Designing a nanobody against a RelE/ParE family toxin

How does a binder grip a surface where greasy side chains lie among charges of both signs? Covering nonpolar groups is generally favorable, but taking water away from a charge or a backbone amide is costly unless a new partner replaces it. This site on a type II toxin-antitoxin system RelE/ParE family toxin poses that problem across a patch of helix, strands and loops. All structures here are predictions, and every binding outcome is inferred from them, with nothing measured.

Target sequence: MLIHKRAYEFLKDLKSEEKQRIVDKLKQLEDFPAVRLDIVKIAGETDTFRLRIGNYRALFKVYEQEKIIVIVKIDIRKRIYQ

Starting nanobody: QLQLVESGGGLVQPGGSLRLSCEASGFTFSDYMDYWYRQAPGKQRELVAFIYDDGMTTYADSVKGRFTISRDNAKNTVYLQMNSLRPEDTAIYYCAKLTGGGSSVRLYWGKGTPVTVSS

Co-folded model of the target and the binder:
Amino acid sequence: MLIHKRAYEFLKDLKSEEKQRIVDKLKQLEDFPAVRLDIVKIAGETDTFRLRIGNYRALFKVYEQEKIIVIVKIDIRKRIYQ
Amino acid sequence: QLQLVESGGGLVQPGGSLRLSCEASGFTFSDYMDYWYRQAPGKQRELVAFIYDDGMTTYADSVKGRFTISRDNAKNTVYLQMNSLRPEDTAIYYCAKLTGGGSSVRLYWGKGTPVTVSS
Repeated sequence: MLIHKRAYEFLKDLKSEEKQRIVDKLKQLEDFPAVRLDIVKIAGETDTFRLRIGNYRALFKVYEQEKIIVIVKIDIRKRIYQ
Repeated sequence: QLQLVESGGGLVQPGGSLRLSCEASGFTFSDYMDYWYRQAPGKQRELVAFIYDDGMTTYADSVKGRFTISRDNAKNTVYLQMNSLRPEDTAIYYCAKLTGGGSSVRLYWGKGTPVTVSS
């Protein structure tokens, strides 16, 4: 799993408890698509998905051949994929 | 157009050192993030280290204090210095670059270079 700089910077500023909850959910993506997570595919984007984690949302891309997931952006509410 | 070529892998005894190189060609510098992965036989790829465009670095817990990622912008080359190598470090090592931002992120990766640590 790779974390884009924008997502990394978002996590860095969070309280430890909130950061840990997000990190734990992100780790579960390693089993994607065989996961029980709140995920939707983003229309109009190749292999791009949104994961809901409480009040947070993570935008991620899947490189299926390489088995790599990239966390592109993490935000709160509805501004994650701009 | 971007191409990544890893080198520097090989056979080494436990406690030894190797330096991996990842030479990039066909691109100009911008907001790139550089990564090293590894994949051991029968396991999934795991992140080893990454370096951001501002020079900030992060390491997997299993390699902290033993591995160092660095970048030489003049040579378009990213390095992984691996010290105090252990048998569990045996894997194929891959470099990768992330470009862009938002939904336009692109991932480029190499073919890998094998590293074997055995007595």

Residues are numbered sequentially along each chain, not by an antibody scheme. Mutations are always in the binder, and each design is built on and compared with the parent, the best design so far.

What does Y52E, which puts an acid in place of a CDR2 aromatic ring, do to the starting design? The start has no reliable placement on the target, so Y52 has no assignable contacts. The design scores below its parent, which is kept. It too lacks a reliable placement, leaving no contacts to explain the difference.

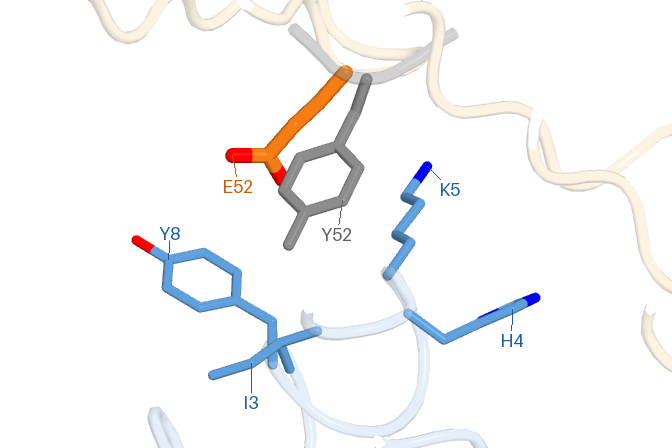
Y52E near target I3, H4, K5 and Y8, with the old side chain in gray, the new one in orange and target residues in blue. These views use one predicted model apiece and draw its polar contacts as dashes; only those that persist from model to model count as bonds in the text.

What happens when G101Y adds a large side chain to CDR3? The glycine likewise has no assignable partners. The modelled interaction gets stronger, and this design becomes the parent. The nanobody now takes a definite position, with Y101 against target H4 and R6. The ring probably offers the histidine and arginine a broad surface that glycine cannot.

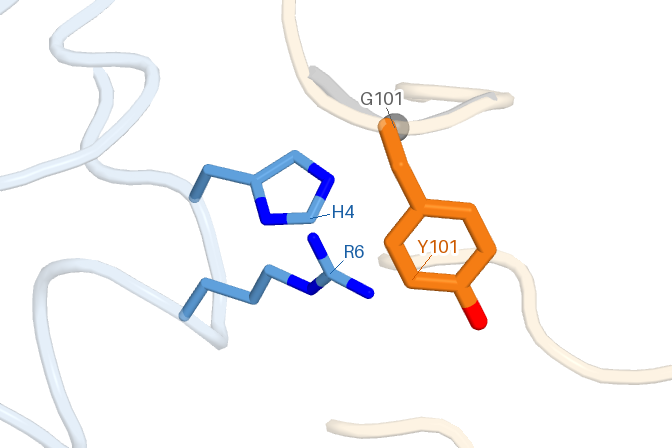
G101Y with target H4 and R6.

How does Y52N fare? In the new parent, Y52 rests against K5 and Y8 on the target's helix. The predicted effect is strongly negative, and the binder's placement becomes uncertain again. A small, polar amide may be unable to replace packing on which this parent relies.

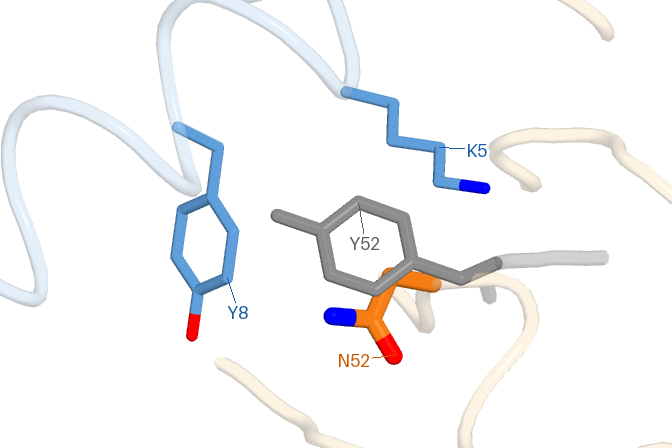
Y52N with target K5 and Y8.

What follows from making Y52T and S103M together? Y52 lies against target K5 and Y8, while S103 in CDR3 only grazes target E45 and K61. The design scores above its parent, and both mutations are carried forward. T52 has no consistent partner, but M103 reaches target I42, E45, L59 and Y81, and its backbone hydrogen-bonds to target K61.

Elsewhere, binder D53 and Y101 gain packing on target K5 and K73 respectively, and binder G102 forms a main-chain hydrogen bond with target V72. Binder M33 leaves target H4, binder L107 leaves target I68, and binder D54 loses a salt bridge to target K5. Methionine's long nonpolar chain plausibly suits its new surroundings, but this comparison cannot assign credit to either mutation.

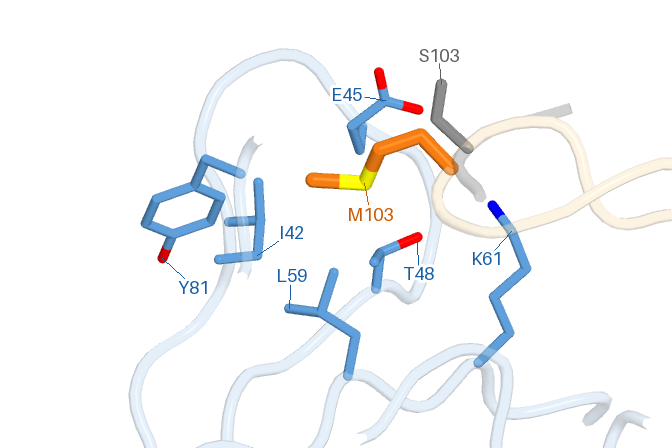
S103M with target I42, E45, T48, L59, K61 and Y81.

What is the effect of G100Q? This CDR3 glycine hydrogen-bonds through its backbone to target H4. The modelled interaction gets much weaker, and no dependable arrangement of the complex remains. The loop may need glycine's small size or unusual backbone freedom to approach the target so closely.

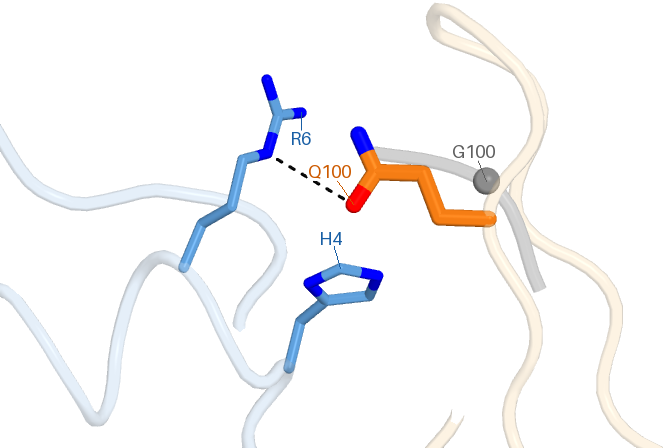
G100Q with target H4 and R6.

How does D31Y in CDR1 compare with the parent? D31 forms a salt bridge with target R6. The predicted effect is negative. Y31 finds no lasting contact, and binder L98, M103 and V105 lose their packing on target L2, Y81 and H4 respectively. Binder D54 gains a salt bridge to target K5 but also sits near the like charge of target E9. Removing the original charge pair probably lets the binder shift to a poorer fit.

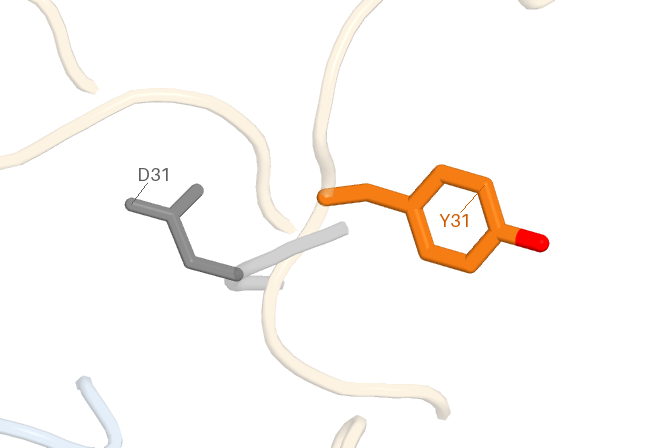
D31Y, with the old binder laid onto the new pose and no target residue near enough to draw.

What does the same exchange do in CDR2, as D53Y? D53 lies against target K5 and forms a salt bridge with it. The modelled interaction gets stronger, making this design the parent. Y53 spans target K5, Y8 and E9, and neighboring binder D54 now packs against and hydrogen-bonds to target Y8. Broader coverage of the helix seems to outweigh both the lost salt bridge and the CDR3 contacts given up with target I42, V72 and K73.

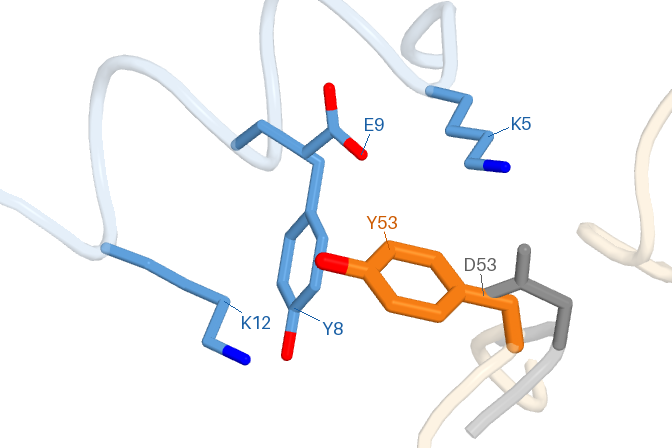
D53Y with target K5, Y8, E9 and K12, the old binder laid onto the new pose.

What comes of Y35M in CDR1? Y35 sits against target L2 and hydrogen-bonds to the backbone of target I3. The design scores far below its parent and cannot be placed with confidence. Methionine is nonpolar but has neither ring nor hydroxyl, which suggests that greasiness alone is insufficient here.

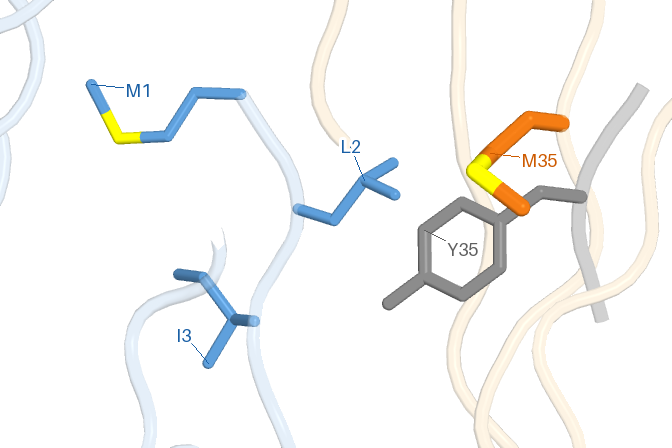
Y35M with target M1, L2 and I3.

What happens if T52Y restores the starting residue? In the current parent, T52 touches target Y8. The predicted effect is strongly negative. Y52 also touches that tyrosine, and CDR3 gains packing on target L59 and I68, but binder Y35 and Y37 lose their hydrogen bonds to the backbone of target I3 and M1. The larger ring may push the binder out of register with the target's N-terminus. Threonine is thus preferred in this setting, although the earlier asparagine and glutamate results warn that simply being smaller is not enough.

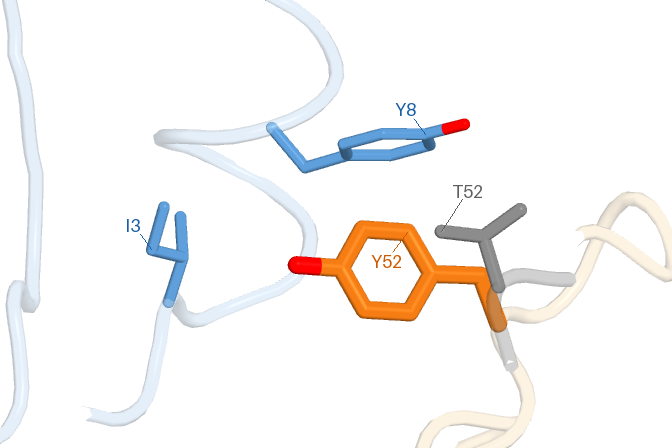
T52Y with target I3 and Y8.

Where does D54Y leave the design? D54, in CDR2, packs against and hydrogen-bonds to target Y8 while pairing with the charge of target K12. The modelled interaction gets much weaker. Y54 retains only the packing. Binder Y53 comes away from target Y8, and binder M103 loses its bond to target K61 while gaining contact with target L59. The short carboxylate probably serves two polar partners in a way that a bulky, neutral ring cannot.

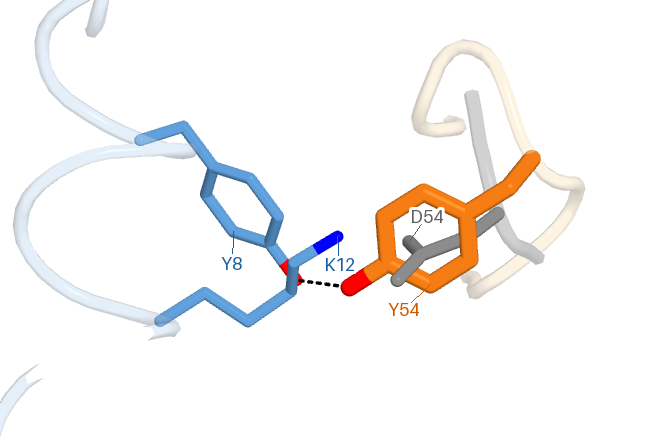
D54Y with target Y8 and K12.

What does Y53P change? Y53 covers target K5, Y8 and E9. This design scores far below the parent. Proline reaches only target K5, binder D54 loses its hold on target Y8, and the bond from binder M103 to target K61 disappears, though binder M33 gains contact with target I3. Lost aromatic surface and a constrained CDR2 backbone may both contribute.

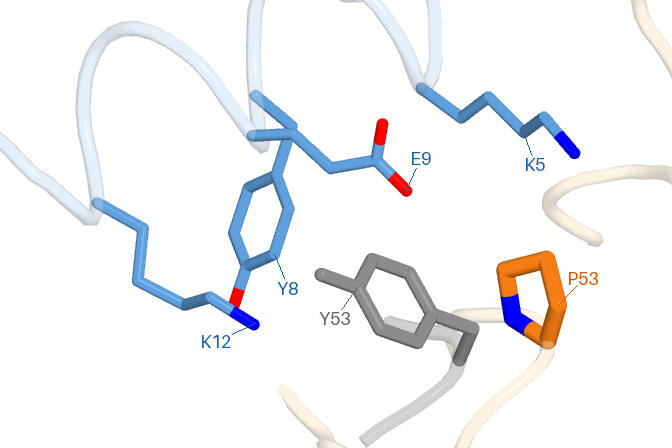
Y53P with target K5, Y8, E9 and K12.

How does a positive charge behave in Y35R? The parent's tyrosine contacts target L2 and bonds to the main chain of target I3. The predicted effect is strongly negative, with no trustworthy binding geometry. Arginine can donate hydrogen bonds, but its flexible, charged side chain is probably costly to bury beside a leucine.

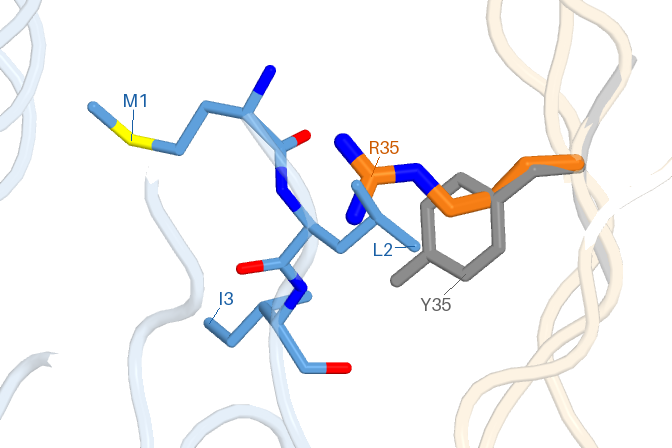
Y35R with target M1, L2 and I3, the variant laid onto the earlier design's pose.

What about a different aromatic residue, Y35W? Again the old side chain supplies packing on target L2 and a bond to the target I3 backbone. The modelled interaction gets much weaker. W35 keeps the packing without the bond, binder Y37 loses its bond to target M1, and binder D54 parts from target Y8. CDR3 regains contacts with target V72 and K73, but these do not compensate. The larger indole apparently cannot reproduce tyrosine's hydrogen-bonding geometry.

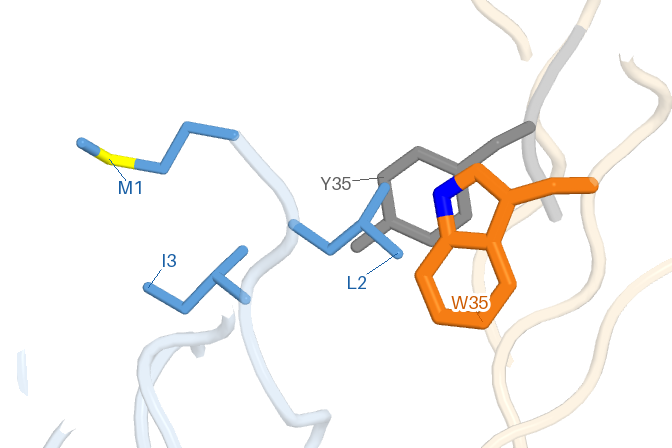
Y35W with target M1, L2 and I3.

How do Y35M and T52Y behave in combination? Y35 engages target L2 and the I3 backbone, while T52 touches target Y8. The pair scores far below the parent. M35 lies against target L2, and Y52 takes over the hydrogen bond to target I3. However, binder Y37 loses target M1 and L2, and binder M33 loses target Y8, even as binder M103 gains target L59. Dividing one tyrosine's jobs between two positions seems to displace the surrounding contacts.

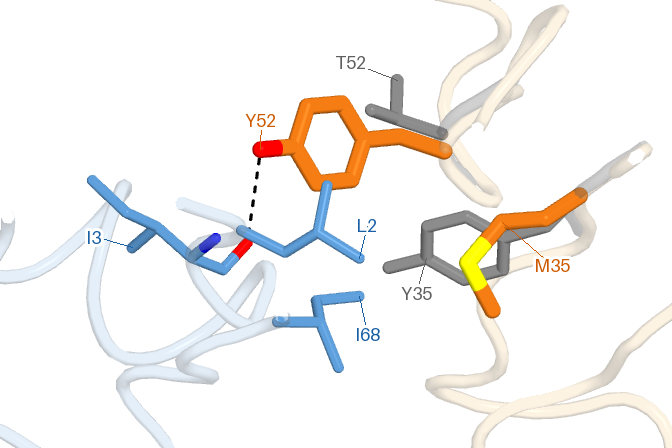
Y35M and T52Y with target L2, I3 and I68, the old binder laid onto the new pose.

What results from Y101E in CDR3? Y101 leans on target H4 and R6. The predicted effect is about neutral, and the parent keeps its tyrosine. E101 gives up the histidine but still packs against target R6 and adds a salt bridge to it. Charge pairing appears to be a roughly even trade for aromatic contact here.

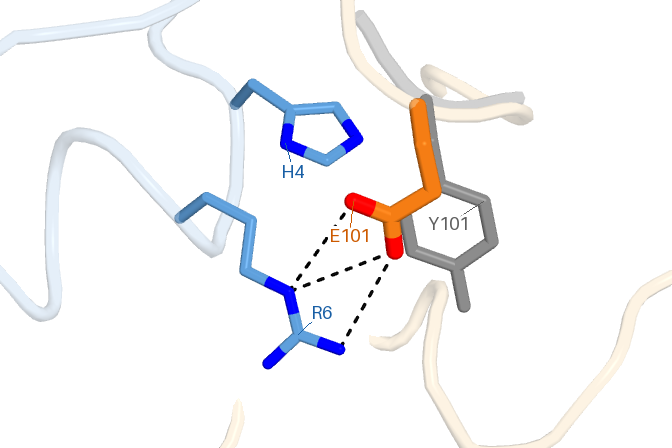
Y101E with target H4 and R6.

What does one extra carbon do in V105I? V105, in CDR3, nestles against target H4 and V72. The modelled interaction gets much weaker. Isoleucine keeps both partners, yet binder M103 and L107 lose their backbone hydrogen bonds to target K61 and Y63, and binder Y101 leaves target R6. New bonds form from binder Y53 to target E9 and from the binder G102 backbone to target R6. The space is probably tight enough that a little added bulk shifts the loop.

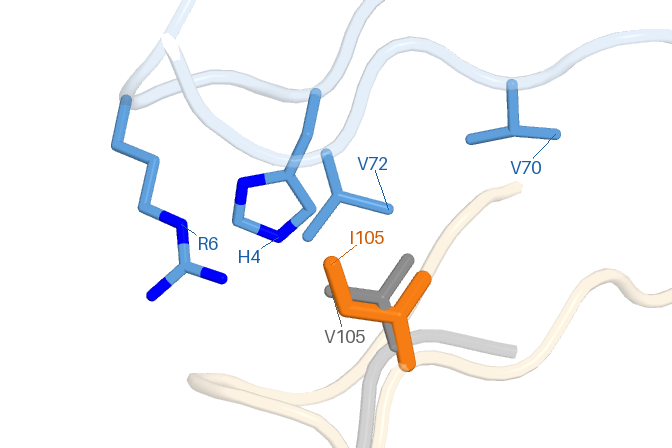
V105I with target H4, R6, V70 and V72.

How does a negative charge behave in Y35E? Y35 rests on target L2 and hydrogen-bonds to the target I3 backbone. The design scores far below its parent, and its position on the target is unresolved. Glutamate lacks the ring and would probably pay heavily for shedding water at this spot.

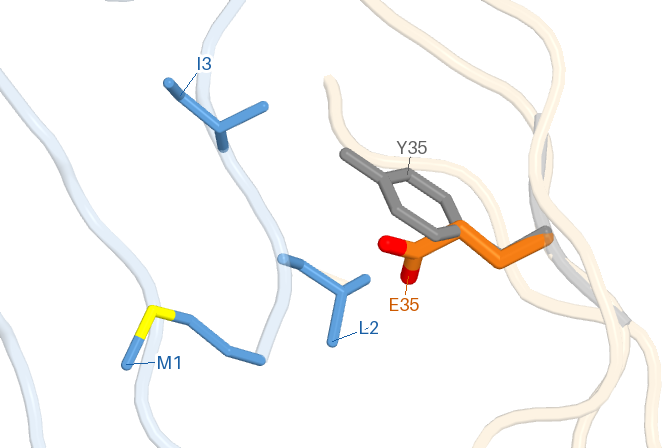
Y35E with target M1, L2 and I3, the variant laid onto the earlier design's pose.

The best design overall carries Y52T, D53Y, G101Y and S103M. It scores far above the start, although its interface is predicted with only moderate confidence.

Its sequence: QLQLVESGGGLVQPGGSLRLSCEASGFTFSDYMDYWYRQAPGKQRELVAFITYDGMTTYADSVKGRFTISRDNAKNTVYLQMNSLRPEDTAIYYCAKLTGYGMSVRLYWGKGTPVTVSS

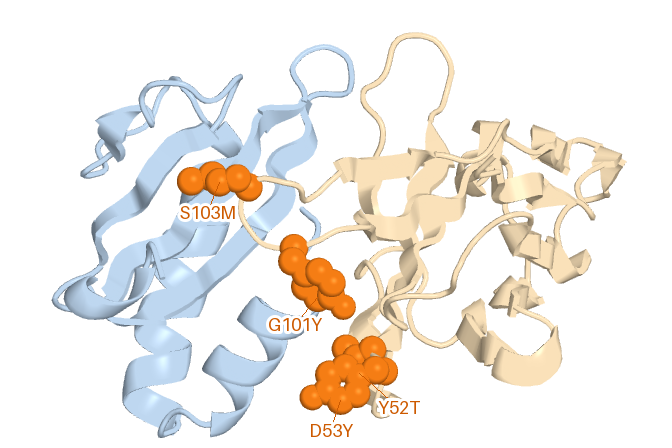
The whole final complex, with the target in pale blue, the binder in pale orange and side chains that differ from the start as orange spheres.

The predictions favor a binder that both covers the target's N-terminal side chains and hydrogen-bonds to the backbone there. Binder Y35 and framework Y37 do this together, packing on target L2 and bonding to target I3 and M1. Position 35 calls for tyrosine, since methionine, tryptophan, arginine and glutamate all score far below it. Along the target's helix, the favored CDR2 combines a compact threonine at 52, an aromatic ring at 53 and an aspartate at 54 that serves target Y8 and K12. Aspartate is also preferred to tyrosine at binder position 31, which lies against target K5 in the final design.

In CDR3, the predictions favor glycine at 100, either tyrosine or glutamate at 101 facing target R6, and valine at 105. Binder M103 belongs to the best combination, though its own contribution is not isolated, and binder L98 and L107, never varied, cover target L2 and V70. The changes to avoid are added bulk at binder positions 52, 100 and 105, proline at 53, and replacements that keep packing while sacrificing the polar bonds at 35 and 54.